User: How does a nanobody grip a surface where greasy side chains lie beside acidic ones? The target is a DUF4911 domain-containing protein from Bacilli, possibly just one domain of it.

Target sequence: MESMIIPKKETLIYFDKVDSWILSEEITDNGIILVFKKDTPKEISTLLDIIKDKLDFKIKDYSISN

Starting nanobody: QVQLQESGGGLVQPGGSLRLSCAASGSIRRFKIAGWYRQAPGKQREPVAISFIAGLGKYAEPVKGRFTISRDNAQNKVYLQMNSLKPEDTAVYYCWLWGGGRGGESWGQGTQVTVSS

Co-folded model of the target and the binder:
């Protein structure tokens, strides 16, 4: 209970494995909008879909750049 | 290989304010999580404020509304503004960064904050 502000393991995974593929991010009132690099492996978007609802922040949407 | 140095601690009266600063140097790439922890005598180190993304932070309940974490990513600095200080805030305050799997977590040496009459 009192350690609810400690980063969740999914948030650590996000910064370990997903973040390096992000081209840009936009913070909005409803969450973060991500754009991924065009050569992002499919496994990265799959991983994001698995963890996104367990992060310490909200992902509103994501897309892959041209 | 990230090196952290805190500053801004000191002795302050109850109700006072302090601003802690943390300068990060070394191989700083891709760190996205920054925070402040504290350790009072005889207690375990506890999280105080964590900034996950610029403008998005979480605070321990005893400090909500009184402490504000902020960061300057261009200068690799993290701040903790502490207002309405109480004697129970007395502790060594540590800067903490988590820089991804290659860098892991990094800790500063700590800066003493003493709130006393």
């Amino acid at each position: 209970m009192e350690s609810m502000i400690i980063p969740k393991k999914e948030t650590l995974i996000y910064f370990d494995k997903v973040d390096s593929w992000i081209l840009s991010e936009e913070i909005t009132d409803n969450g973060i909008i991500l754009v991924f690099k065009k050569d992002t492996p499919k496994e990265i978007s799959t991983l994001l879909d698995i963890i996104k609802d367990k992060l310490d922040f909200k992902i509103k949407d994501y897309s892959i750049s041209n | 290989q990230v090196q952290l140095q805190e500053s801004g601690g000191g002795l302050v009266q109850p109700g006072g304010s302090l601003r802690l600063s943390c300068a990060a140097s070394g191989s700083i790439r891709r760190f996205k999580i920054a925070g402040w922890y504290r350790q009072a005598p005889g207690k375990q180190r506890e999280p105080v404020a964590i900034s996950f993304i610029a403008g998005l932070g979480k605070y321990a309940e005893p400090v909500k509304g009184r402490f504000t974490i902020s960061r300057d990513n261009a200068q690799n600095k993290v701040y903790l503004q502490m207002n309405s200080l109480k004697p129970e805030d007395t502790a060594v305050y540590y800067c903490w960064l988590w820089g991804g799997g290659r860098g892991g977590e990094s800790w500063g040496q700590g800066t003493q904050v003493t709130v006393s009459s």

Model: It has to cover the nonpolar patches without stranding charged groups away from water. The structures and outcomes here come from a structural model, so they are plausible predictions that no measurement has checked.

Numbering runs sequentially along each chain, not by an antibody scheme. The target presents I5, I6, P7, D56 and F57 on loops, T11, L12, F15, D16 and D19 in helical structure, and E25, I27 and I32 on strands. The starting binder meets it with all three CDR loops and the framework residue P47.

User: What does the candidate A54Y+Y59M+G100Q do?

Model: Predicted affinity is about the same, so the starting design stays. In CDR2, A54 only grazes target I27, whereas Y54 reaches target Y14, F15, E25, I27, I32 and F57 and hydrogen-bonds to Y14. Position 59 remains marginal, and Q100 has no steady contact. Binder I33 loses target P7, and a backbone hydrogen bond to target D16 moves from G101 to G103. A broader footprint brings no net gain here.

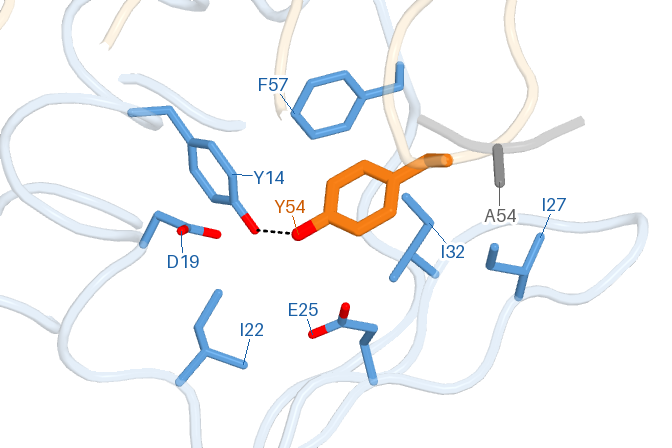
A54Y near target Y14, E25, I27, I32 and F57, with the old side chain gray, the new one orange and target residues blue. In every panel, a dashed line is a polar contact in that particular model; a bond that most other predictions lack is treated as absent in the text.

User: What about I33F, in CDR1?

Model: It underperforms in silico and is dropped. Binder I33 rests against target P7 and F15, but with phenylalanine the model cannot place the binder reliably. The rigid ring may be too bulky for that space.

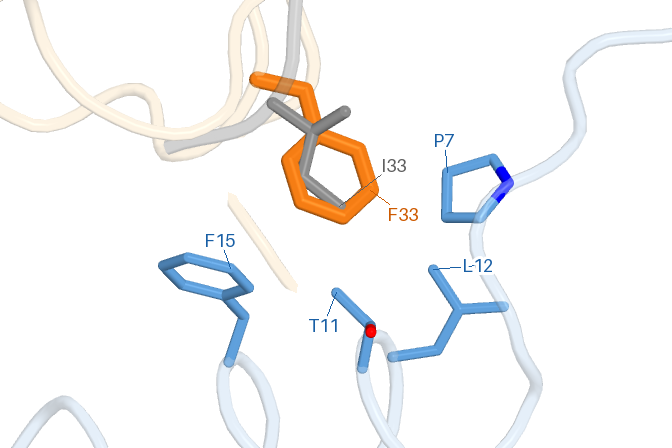
I33F beside target P7, T11, L12 and F15.

User: And F52S+I53V, in CDR2?

Model: The predicted effect is negative, so the start is retained. Binder F52 covers target P7, T11, D56 and F57, while I53 touches I32 and F57. The candidate has no dependable binding geometry. Trading a central ring for a small polar serine probably leaves a gap, though both positions change at once.

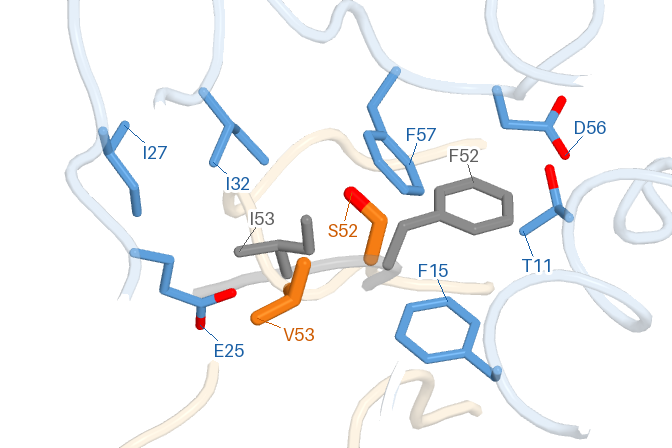
F52S+I53V with target T11, F15, I32, D56 and F57.

User: How does F52Y+I53V compare?

Model: Predicted affinity is essentially unchanged, and neither mutation is adopted. Y52 keeps the partners of F52, and V53 touches target F15 and I32 in place of I32 and F57. Since valine is tolerated here, serine is the likelier cause of the previous result.

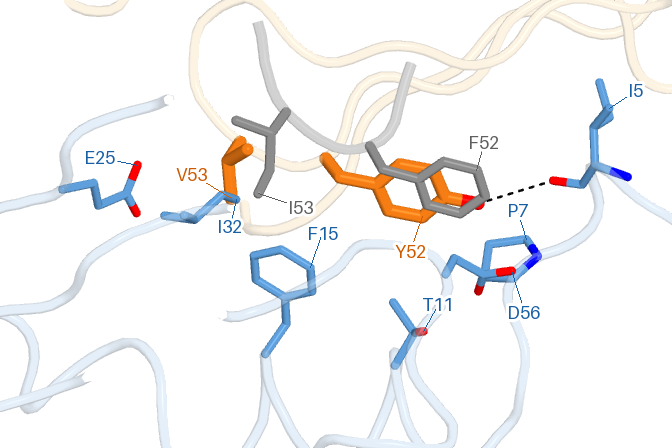
F52Y+I53V with target P7, T11, F15, I32 and D56.

User: What happens with R30T, in CDR1?

Model: The predicted effect is neutral, and the start remains the best design so far. R30 only brushes target S20, and threonine finds no lasting partner, which suggests a peripheral position. The hydrogen bond from binder G101 to target D16 also disappears, without an evident net cost.

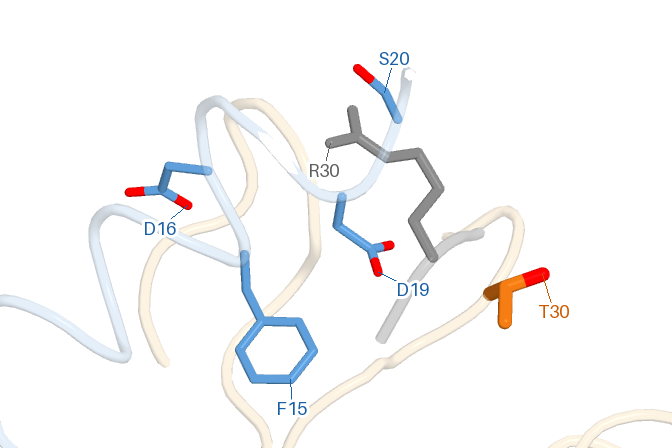
R30T near target F15, D16, D19 and S20.

User: What about F52Y+A54I+W98F?

Model: This candidate is predicted to stabilize the complex and becomes the best design so far. Binder Y52 keeps target P7 and T11, exchanges F57 for F15, and hydrogen-bonds to D56, as suits a hydroxyl beside an acidic residue. I54 reaches the nonpolar target residues I32 and F57, which alanine did not. In CDR3, F98 keeps tryptophan's contacts with target L12 and D16 but gives up F15, and the G101 bond to D16 is lost. The credit cannot be divided among the mutations from this result alone.

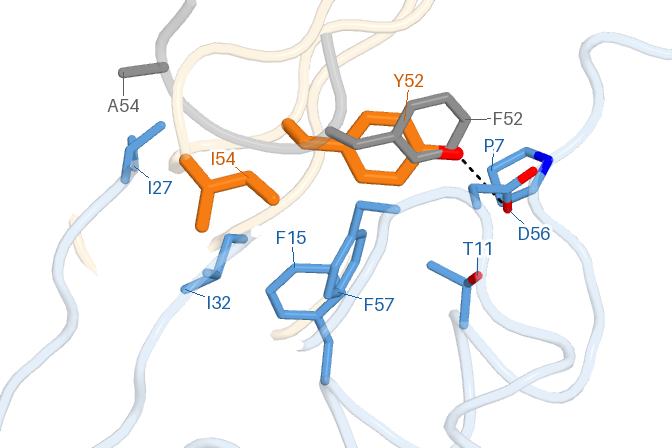
F52Y and A54I among target P7, T11, F15, I32, D56 and F57.

User: Starting from there, what does I33V+Y52F do?

Model: Predicted affinity is lower, so I33 and Y52 stay. V33 still touches target F15, but F52 loses both F15 and the hydrogen bond to D56. Binder I53 gains target I32, while I54 loses I32 and F57, and I50 loses P7. The missing hydroxyl may matter, but its effect cannot be separated from the shortening at 33.

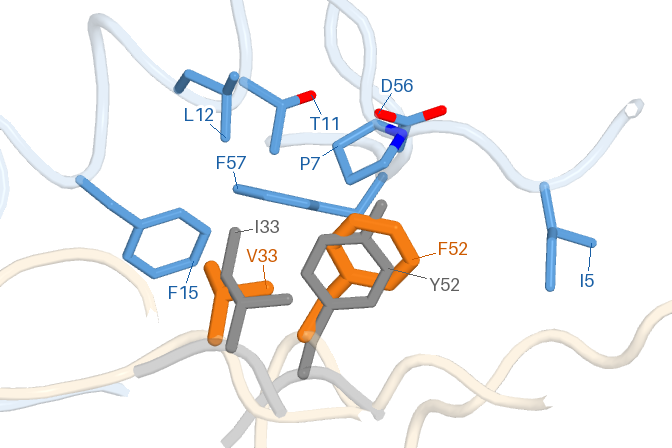
I33V+Y52F with target P7, T11, F15, D56 and F57.

User: And I54V alone?

Model: It is predicted to destabilize the complex and is not kept. Valine still meets target I32 and F57, although binder I50 loses target P7. With one carbon fewer, it presumably fills the patch less well, which supports a role for I54 in the earlier gain.

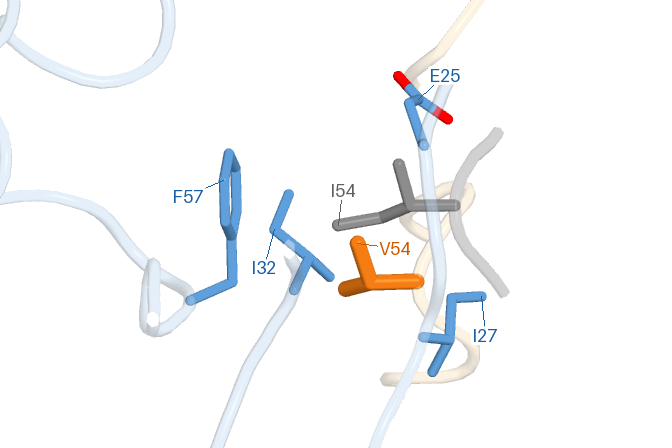
I54V facing target E25, I27, I32 and F57.

User: How about I54L+G101K?

Model: The pair underperforms in silico, and both mutations are discarded. L54 loses target I32 and F57 and only skims I27. K101, like the glycine, hardly reaches target D16 despite its opposite charge. Binder K32 gains target D19 and I53 gains I32, but I50 loses P7. Leucine is the same size as isoleucine, so branching may matter at 54, though the lysine could share the blame.

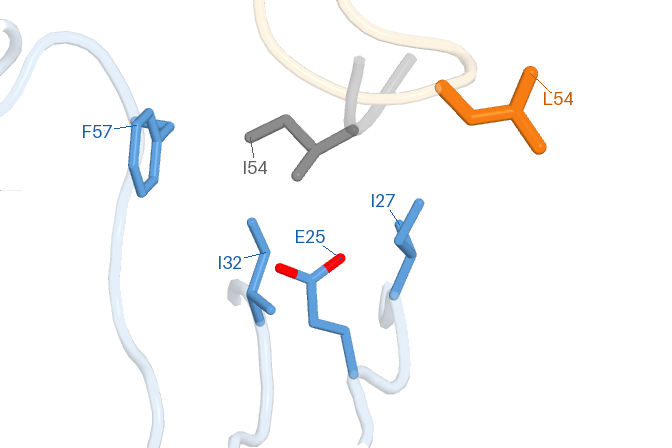
I54L facing target E25, I27, I32 and F57.

User: What does W96I do in CDR3?

Model: Predicted affinity is much lower, so W96 stays. The tryptophan lies against target P7, and with isoleucine no reliable arrangement of the complex emerges. Proline rings sit well on aromatic faces, and a smaller aliphatic group probably cannot supply that surface. Tryptophan may also support the binder's own loop.

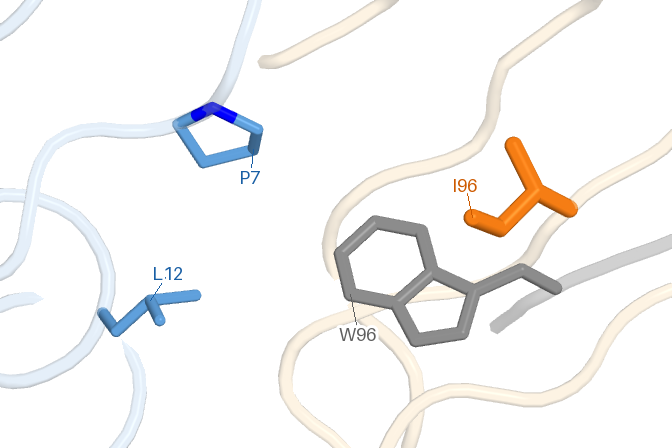
W96I next to target P7 and L12.

User: And I33L+I53W+W96F?

Model: The predicted effect is strongly negative, and none is carried forward. Beforehand, binder I33 contacts target F15, I53 grazes it, and W96 meets P7. Afterwards, the placement is too uncertain to read contacts from. Crowding near F15 or a smaller ring over P7 could each be responsible.

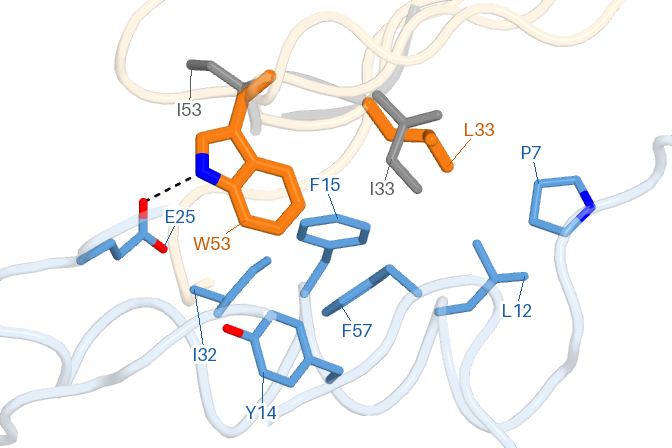
I33L and I53W around target P7, Y14, F15, I32 and F57.

User: What comes of I53V+R102G?

Model: It outperforms the best design so far in silico and takes its place. V53 now sits against target F15. In CDR3, R102 only just reached target D16, whereas G102 hydrogen-bonds to it through the backbone. Binder G101 also bonds to D16 and to the backbone of F15. Glycine's flexibility may let the loop turn its amide groups toward the target, although the valine could contribute too.

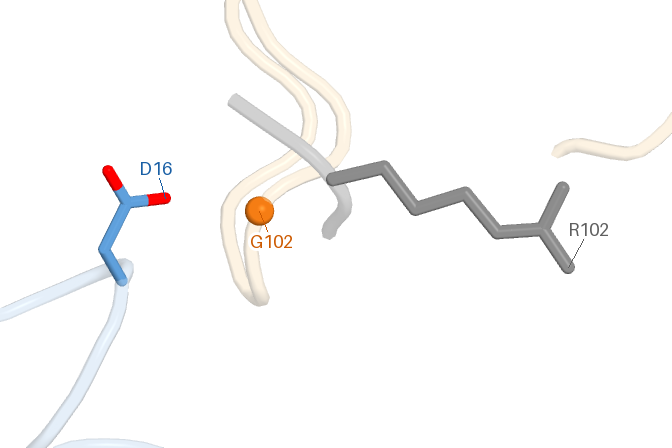
R102G beside target D16.

User: What about Y52W+G101F?

Model: Predicted affinity is far lower, so Y52 and G101 remain. Y52 had fitted among target P7, T11, F15 and D56, while G101 bonded to F15 and D16. The model now finds no trustworthy placement. Tryptophan lacks the hydroxyl and may overfill its site, and phenylalanine may keep the loop from approaching closely.

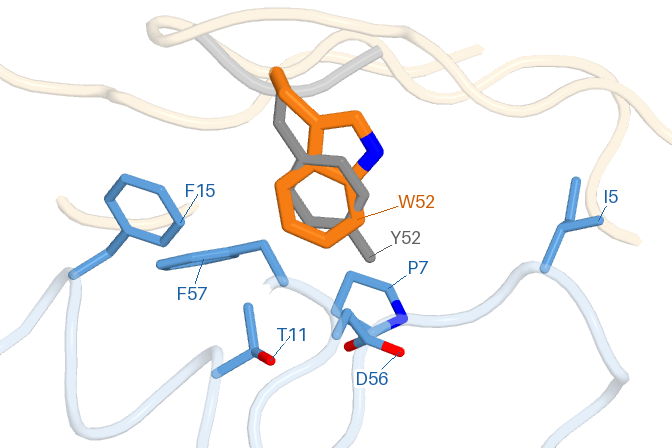
Y52W among target P7, T11, F15, D56 and F57.

User: How does I50Y fare in CDR2?

Model: It is predicted to destabilize the complex greatly and is rejected. Y50 adds target I6 to the I5 and P7 contacts of isoleucine, and binder Y52 gains target F57. However, binder I54 loses target I32 and F57, and P47 loses S3. The larger ring seems to shift the binder, gaining locally at the expense of the fit elsewhere.

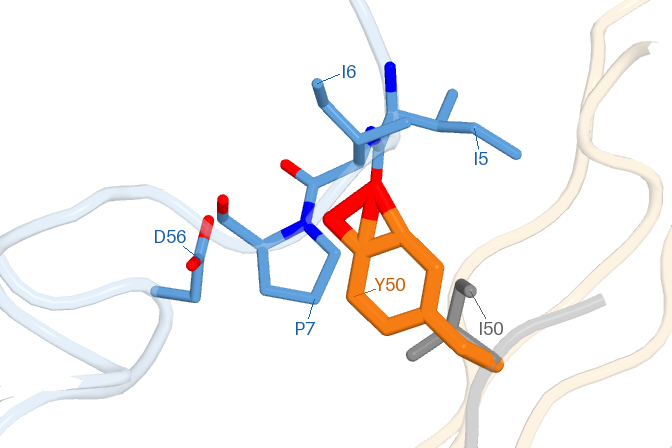
I50Y near target I5, I6, P7 and D56.

User: And F98Y?

Model: This candidate underperforms by a wide margin in silico, so F98 stays. Y98 keeps target L12 and D16 and adds a hydrogen bond to D16, while binder K32 gains target D19. Binder G101 loses its own bond to D16, so the hydroxyl may compete with the loop. That bond has vanished before without a net penalty, so the contacts do not fully explain the size of the drop.

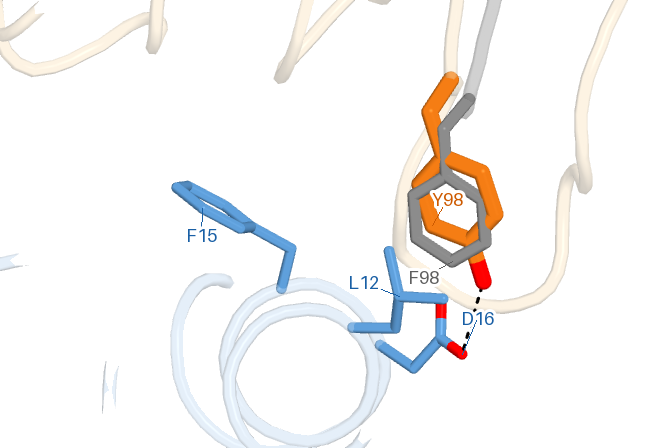
F98Y with target L12, F15 and D16.

User: What does G57I do in the binder's CDR2?

Model: The predicted effect is positive, making this the best design so far. Neither glycine nor isoleucine has a steady target contact, and binder K58 even loses a hydrogen bond to the backbone of target D56. The contacts do not account for the gain. Isoleucine might restrict the loop to a useful shape, but that is conjecture.

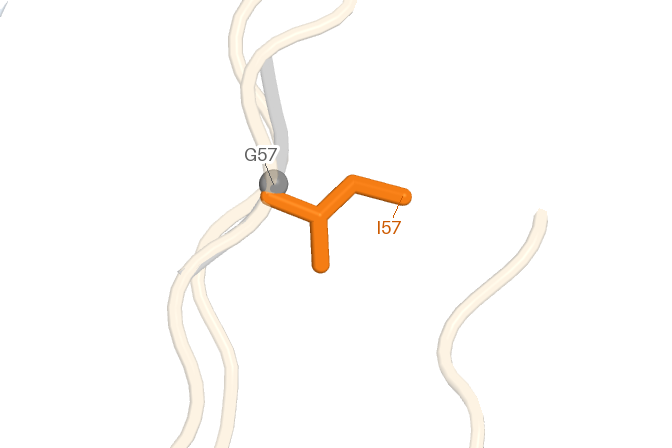
G57I, with no target residue close enough to be drawn.

User: Which design comes out best overall?

Model: The one carrying F52Y+I53V+A54I+G57I+W98F+R102G. Its predicted affinity is much higher than that of the start, and its interface is modelled with confidence.

Final sequence: QVQLQESGGGLVQPGGSLRLSCAASGSIRRFKIAGWYRQAPGKQREPVAISYVIGLIKYAEPVKGRFTISRDNAQNKVYLQMNSLKPEDTAVYYCWLFGGGGGGESWGQGTQVTVSS

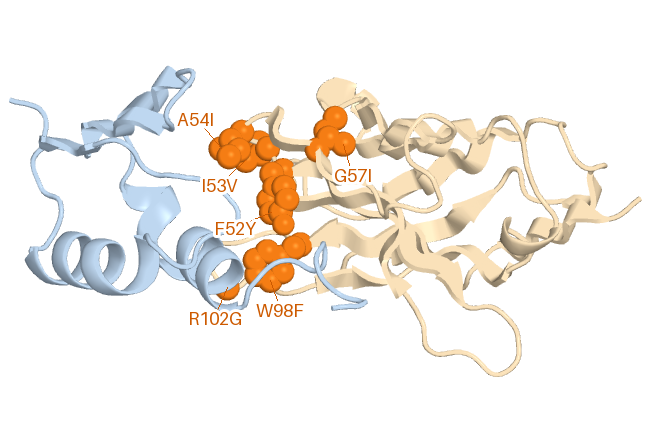
The whole final complex, with the target pale blue, the binder pale orange and side chains that differ from the start as orange spheres.

User: So what does this target want from a binder?

Model: The predictions favor a closely fitted nonpolar core. Target I5, I6 and P7 are covered by binder P47, I50, I33, Y52 and W96, with isoleucine preferred to a ring at 33 and 50, and tryptophan preferred at 96. Target F15 meets binder K32, I33 and V53. Target I32 and F57 are best served by isoleucine at 54, and target L12 is met by phenylalanine at 98.

Around that core, the favored design gives the acidic residues polar partners. Binder Y52 hydrogen-bonds to target D56, K58 forms a salt bridge with D56, and K32 forms one with D19. Target D16 takes backbone hydrogen bonds from the glycines at 101 and 102. Isoleucine at binder position 57 is also favored, for no clear structural reason.

The predictions argue against phenylalanine at 33, tyrosine at 50 or 98, valine at 54 and isoleucine at 96. Serine or tryptophan at 52, leucine at 54 and large side chains at 53 or 101 are also suspect, though they appear only in combinations. An added contact or hydrogen bond seems to help only when the rest of the interface keeps its fit.